Scientist: The target is a bacterial ABM domain-containing protein, possibly just one domain of it, and the binder is a nanobody.

Target sequence: MMAVIFEVTLKSEGKEAYFDIATELKNLLVKQAGFISIERFVNVSDPDRYVSLSFWDNKESVLGWRDQFEHKRAQALGKAELFVDFRLRVANVIRDYGMSNMKASNEV

Starting nanobody: EVQLVESGGGLVQPGRSLTLSCAASGFTIDGYFLGWYRQAPGKQRELVAAILNDATRYADSVKGRFTISRDNAKNSIYLQMNSLRPEDTALYYCAAFGPHLIDKYWGQGTQVTVSS

Backbone model:
């Protein structure tokens, strides 16, 4: 299972556009092969700072979304229009458990 | 240089059809969120249709009448507009967004006018 972690600081004028388009994107993401979930969180101390956290079945599913190729281009382009700054990490989830699935995680 | 170039707009009578085309250059459309947006005079720009890979979504006002498609080999995006109505009159824009909205590209717009 892969986690994609997108940390962003939005320009004030970019917030509405970002979230409007992100809502439409989410409606299409549920149809992507290997997509599991996406959720956004706001920094309680800085309302312009957000984390988008998504989970995917495998690396191939994330590459189907083209995250690795777009990272290099995005550093040149994304700062100009919507963002003050951003950082993207793609990580392998080596352990997964919670209150609802604790026994399944412990057996692995 | 990244460009989105729209074509196929025009003046048509109600009930007729148009096909809008959008040719992309400077990037590969595969894996991008691809959309058609429209802006009528005095209104906000609104999503008309979107496609991500093979998944599609339509505004309720155009569902069943409009069809978005893409051709990766031609690096192009299409909007088939059937049963056109006067309320479809707007400036139509092609758009392409990379993952997490990092890349954001817009076309110049093409005018569609539906009038009897």

What is the site like?

Colleague: Helices and strands form a largely hydrophobic surface with polar edges. The nanobody's CDR1 and CDR2 loops lie along the target helix bearing E24, L25 and L28, while CDR3 reaches toward target F6 and L88 on the strands. All structures and outcomes here are computed predictions, with no measured affinities behind them. Each round changes the baseline, the best nanobody so far.

Scientist: What does P99F do in CDR3?

Colleague: It is predicted to stabilize the complex and becomes the baseline. Proline touched target W65. Phenylalanine keeps that contact, adds target L29, W56 and F69, and makes a backbone hydrogen bond to target Q68. Binder Y32 also gains contact with Q68. The large ring probably fills an aromatic pocket that proline left open.

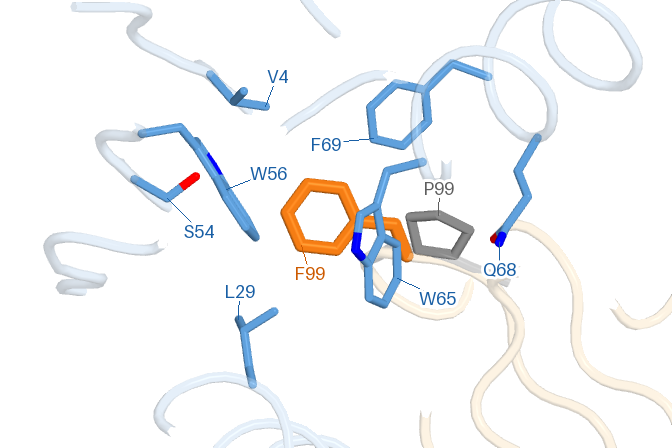
P99F beside target L29, W56, W65 and F69, with the old side chain gray, the new one orange and target residues blue. Throughout, dashed lines are the polar contacts of just the one model drawn; a bond that most other predictions lack is treated as absent in the text.

Scientist: And H100Y, next door?

Colleague: The prediction is a strongly destabilized complex, so histidine stays. It rests against target F6, whereas the tyrosine variant has no reliable placement. The larger ring may be hard to accommodate in this particular baseline.

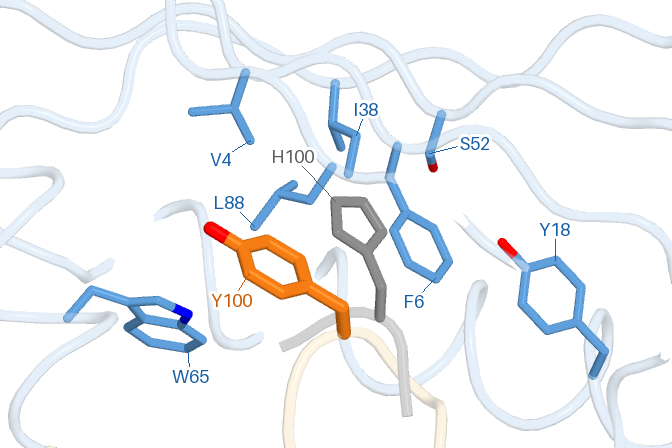
H100Y among target V4, F6, Y18 and L88.

Scientist: How does F99I compare?

Colleague: Predicted stability is about the same, and the baseline keeps phenylalanine. Isoleucine trades the ring's contacts for target L25, L63 and G64, while binder L52 picks up target L29. Different hydrophobic shapes apparently work here by finding different partners.

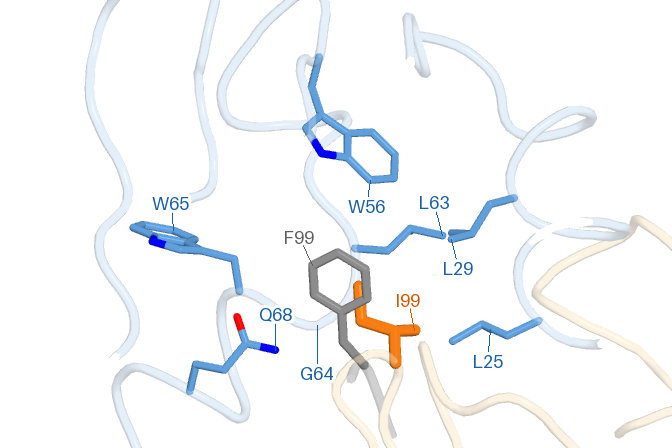
F99I with target L25, L29, W56, L63 and G64.

Scientist: What about F33L in CDR1 together with L101G in CDR3?

Colleague: The pair is predicted to destabilize the complex greatly and is dropped. Binder F33 lay against target E24, L25 and L28, and binder L101 against target Y18, I21, L25 and L82. The variant cannot be placed with confidence. Both changes remove hydrophobic bulk, a plausible cause, but their effects cannot be separated here.

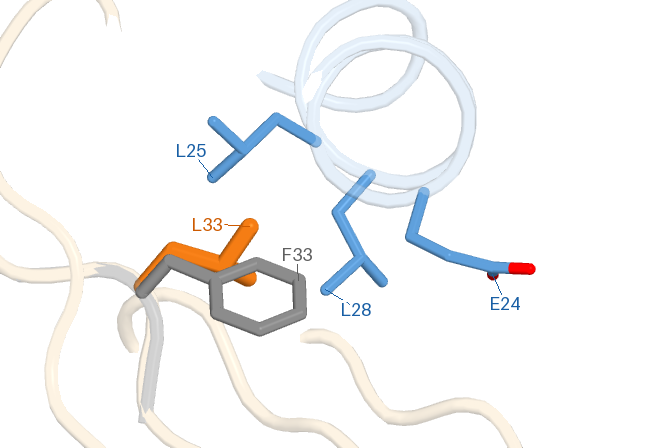
F33L overlaid on the earlier pose, beside target E24, L25 and L28.

Scientist: What happens with G98A in CDR3?

Colleague: It is predicted to destabilize the complex severely, so glycine remains. Glycine only grazes target L25 and Q68, yet alanine leaves no dependable binding pose. Perhaps the loop needs backbone angles that favor glycine, or lacks room for even a methyl group.

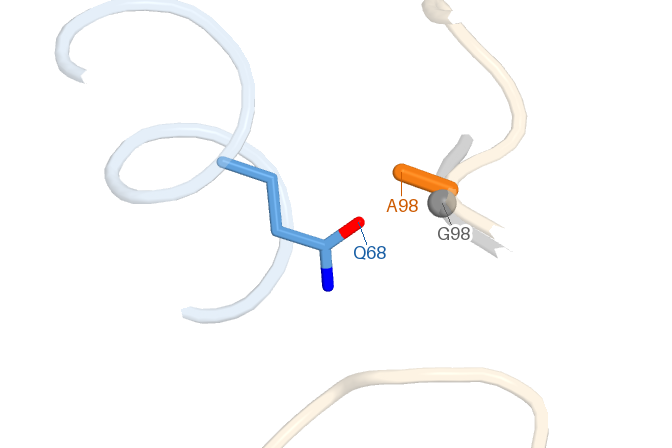
G98A overlaid on the earlier pose, near target Q68.

Scientist: Suppose H100Y comes with K104Q, also in CDR3?

Colleague: Together they are predicted to stabilize the complex, and both enter the baseline. Where histidine met only target F6, tyrosine also contacts target V4, I38, S52 and L88. It hydrogen-bonds to the target backbone at V4, S52 and S54 and to the S54 side chain, while its own backbone bonds to target Y18. Glutamine gives up lysine's salt bridge to target E81, and binder R57 loses its bridge to target E24, which gains a hydrogen bond from binder Y37. Since H100Y alone fared badly, K104Q may let the loop seat the tyrosine.

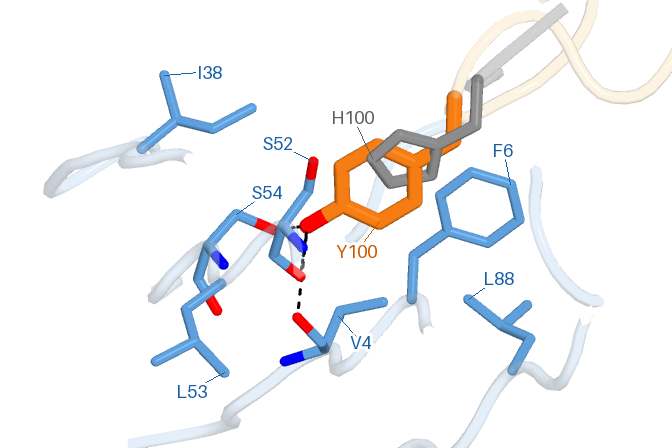
H100Y with target V4, F6, I38, S52, S54 and L88.

Scientist: How do G98D and Q104S fare together?

Colleague: They are predicted to destabilize the complex sharply, and neither is kept. Binder G98 merely brushed target Q68, as binder Q104 did target Y18, I21 and L82. The variant has no trustworthy pose. Losing glycine is a suspect, given G98A, but serine could contribute too.

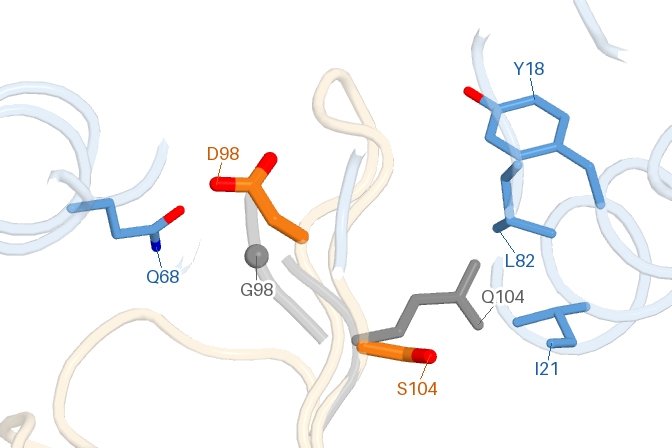
G98D and Q104S overlaid on the earlier pose, with target Y18, I21, Q68 and L82.

Scientist: And F33L combined with Y100F?

Colleague: A large destabilization is predicted, so the baseline stands. Leucine keeps target L25 but loses L28 and L29. Phenylalanine at binder position 100 retains much of tyrosine's packing but none of its hydrogen bonds. Either loss could account for the result.

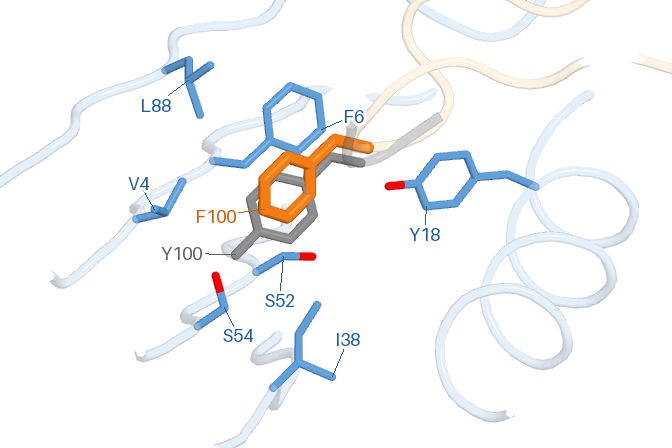
Y100F with target V4, F6, S52, S54 and L88.

Scientist: What does D30S do in CDR1?

Colleague: This change is predicted to stabilize the complex and is carried forward. Neither aspartate nor serine touches the target consistently. Binder A55 gains contact with target L28, but the contacts do not really explain the improvement.

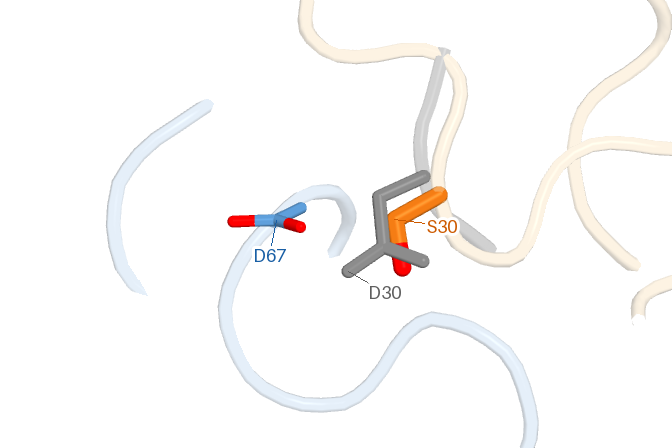
D30S shown with target D67.

Scientist: What about F97I, at the start of CDR3?

Colleague: It is predicted to destabilize the complex greatly, so phenylalanine stays. The ring spans target I21 and L25, whereas isoleucine reaches only I21. Binder F33 also loses target L29, and binder F99 loses target V4. Despite some new contacts at the polar edge, the shorter side chain seems to loosen the hydrophobic center.

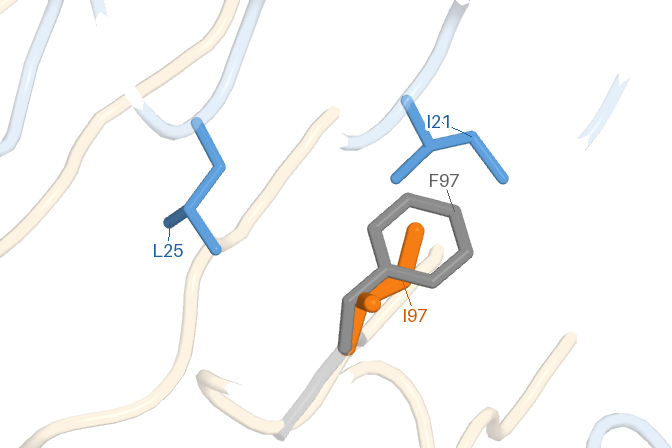
F97I beside target I21 and L25.

Scientist: Back in CDR1, how does Y32M fare?

Colleague: Methionine is predicted to destabilize the complex and is set aside. Both side chains contact target Q68, so that contact does not explain the difference. Nearby, binder A55 and R57 lose target L28 and binder F33 loses target L29, suggesting a shift along the helix.

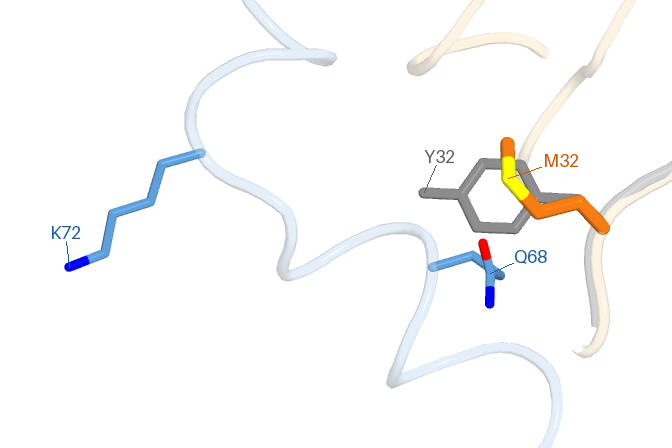
Y32M beside target Q68 and K72.

Scientist: What is the outcome of G98R?

Colleague: The complex is predicted to be far less stable, and glycine is retained. Its glancing contact with target Q68 gives way to an uncertain pose. Small alanine and long, charged arginine both fare badly, which points to a need for glycine itself.

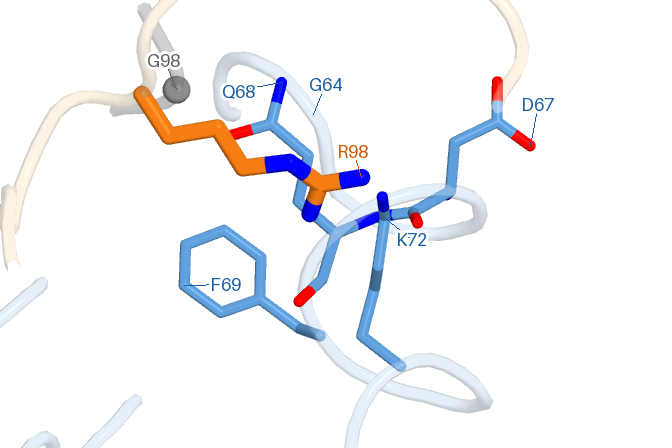
G98R overlaid on the earlier pose, near target D67, Q68, F69 and K72.

Scientist: And Q104L?

Colleague: Leucine is predicted to destabilize the complex strongly, so glutamine stays. Glutamine only skims target Y18 and L82, and the variant cannot be positioned reliably. Such light contacts explain little, though an effect on loop shape is possible.

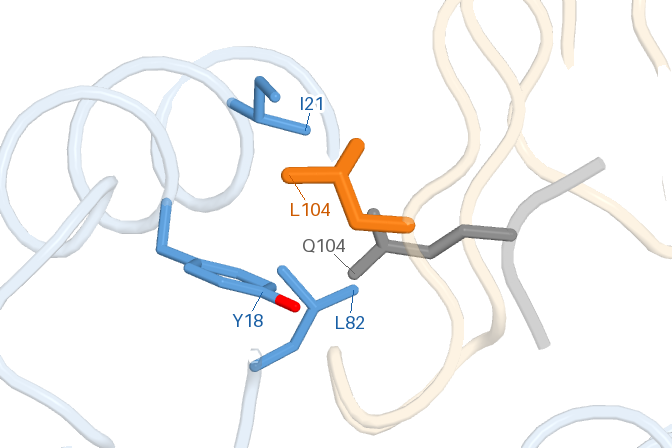
Q104L with target Y18, I21 and L82.

Scientist: What comes of pairing G98D with Y100F?

Colleague: This round is predicted to destabilize the complex heavily, and both changes are discarded. Aspartate, like glycine, hardly meets target Q68. Phenylalanine keeps the backbone bond to target Y18 but, lacking the hydroxyl, loses the bonds to target V4 and S54. Binder F99 also parts from target V4 and F69. Loop strain and lost hydrogen bonds may both matter.

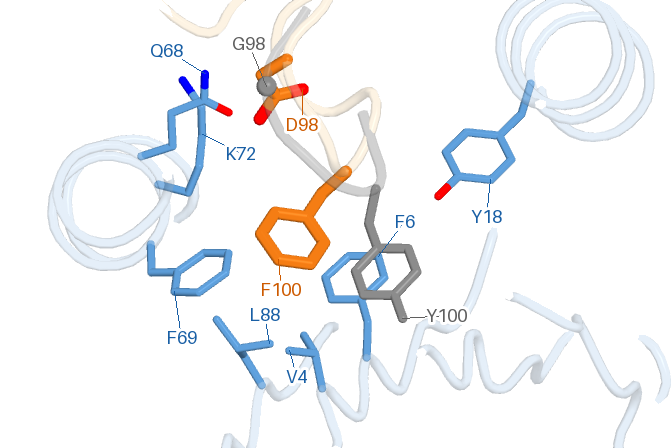
Y100F and G98D with target V4, F6, Y18, Q68 and L88.

Scientist: What does F33L do alone?

Colleague: By itself it is predicted to destabilize the complex greatly, and it is not adopted. Phenylalanine contacts target L25, L28, L29 and L63, while leucine holds only L25. Binder F97 loses target L25 and binder F99 loses target L29, so the ring seems to support its neighbors' packing. This change may have been enough to undermine the earlier pairs containing it.

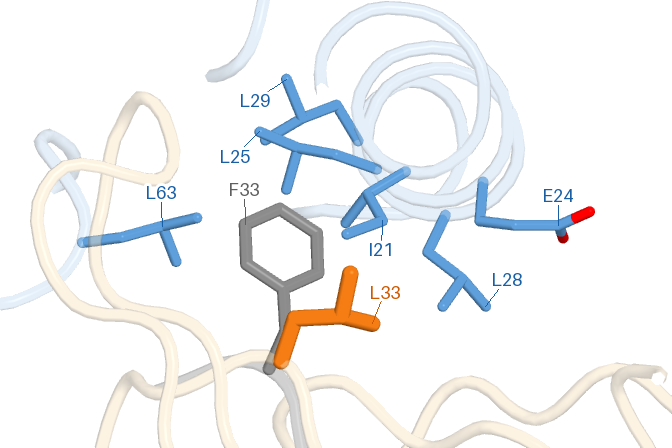
F33L among target L25, L28, L29 and L63.

Scientist: And F33M?

Colleague: Destabilization is predicted, though less than with leucine, and F33 stays. Methionine reaches target E24, L25 and L28 but misses L29 and L63. Binder R57 regains its salt bridge to target E24, apparently without making up the difference. A flexible chain probably replaces only part of the ring's broad surface.

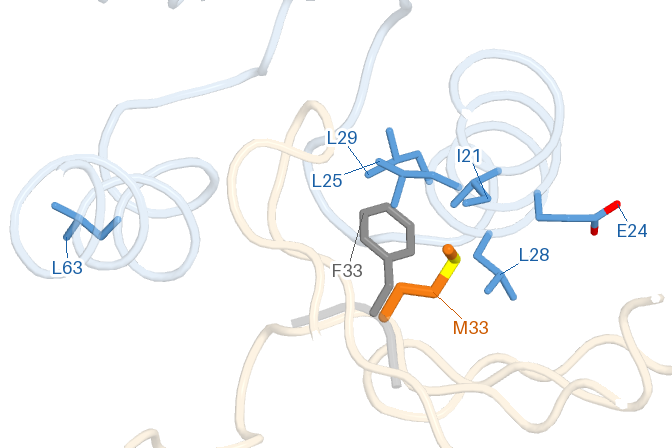
F33M among target E24, L25, L28, L29 and L63.

Scientist: How does F99D turn out?

Colleague: It is predicted to destabilize the complex severely, leaving the baseline unchanged. Phenylalanine sits among target V4, L29, W56 and F69, and aspartate yields no convincing pose. Since isoleucine was tolerated earlier, the likely problem is burying a charge in hydrophobic surroundings.

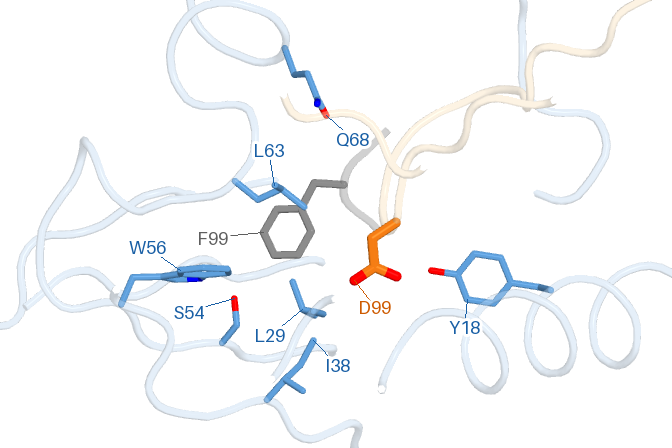
F99D overlaid on the earlier pose, with target L29, W56, L63 and Q68.

Scientist: What about Y32L with G98S?

Colleague: The prediction is for a greatly destabilized complex, so neither is taken up. Binder Y32 leaned on target Q68 and binder G98 lightly brushed it, while the variant's placement is unresolved. Both positions were sensitive to other single changes, so either could be responsible.

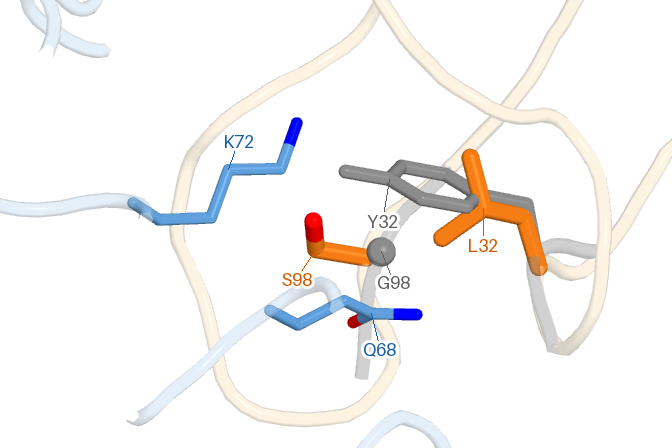
Y32L and G98S overlaid on the earlier pose, near target Q68 and K72.

Scientist: And I102D in CDR3?

Colleague: Aspartate is predicted to destabilize the complex strongly, and isoleucine remains. Isoleucine nestles against target F6, F86 and L88, whereas the variant finds no reliable pose. A carboxylate would probably have to shed water there with no polar partner to compensate.

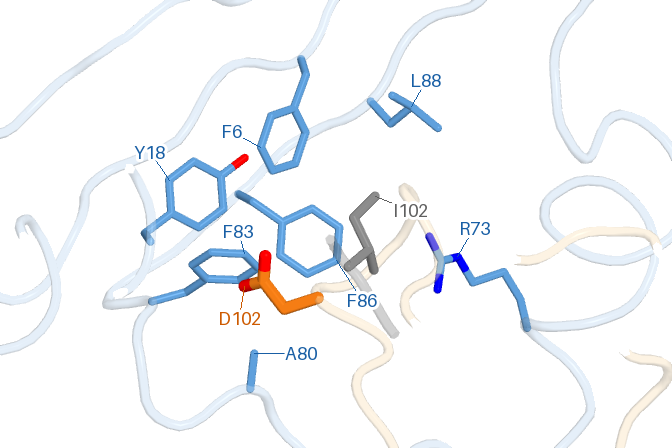
I102D overlaid on the earlier pose, with target F6, F86 and L88.

Scientist: Which design is best overall?

Colleague: The one carrying D30S, P99F, H100Y and K104Q. It is predicted to form a far more stable complex than the starting nanobody, with moderate confidence in the modelled interface.

Final nanobody: EVQLVESGGGLVQPGRSLTLSCAASGFTISGYFLGWYRQAPGKQRELVAAILNDATRYADSVKGRFTISRDNAKNSIYLQMNSLRPEDTALYYCAAFGFYLIDQYWGQGTQVTVSS

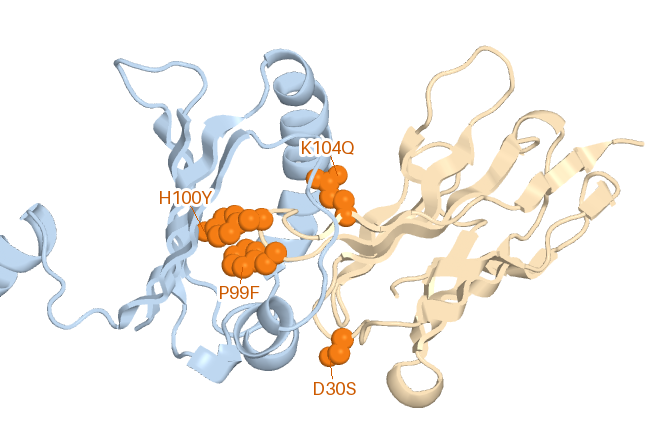
The whole final complex, with the target pale blue, the binder pale orange and side chains that differ from the start as orange spheres.

Scientist: So what does this target want from a binder?

Colleague: The predictions favor broad hydrophobic coverage of its helix and strands. On the binder, that means phenylalanine at 33 and 97 against the helix, a sizeable hydrophobic residue at 99, and nonpolar L101 and I102, though L101 was only changed within a pair. Tyrosine at 100, accompanied by glutamine at 104, combines packing with hydrogen bonds to the target's strands, although its hydroxyl's contribution is never isolated. Binder Y32, G98 and S30 are also favored, for reasons their own contacts leave unclear. CDR2 contacts the target around L28 and Q32, but its preferences are untested.

The predictions argue against aspartate at 99 or 102, smaller aliphatic residues at 33 or 97, leucine at 104, and any replacement tried for G98. Even a residue that scarcely meets the target may be needed to hold its neighbors in place.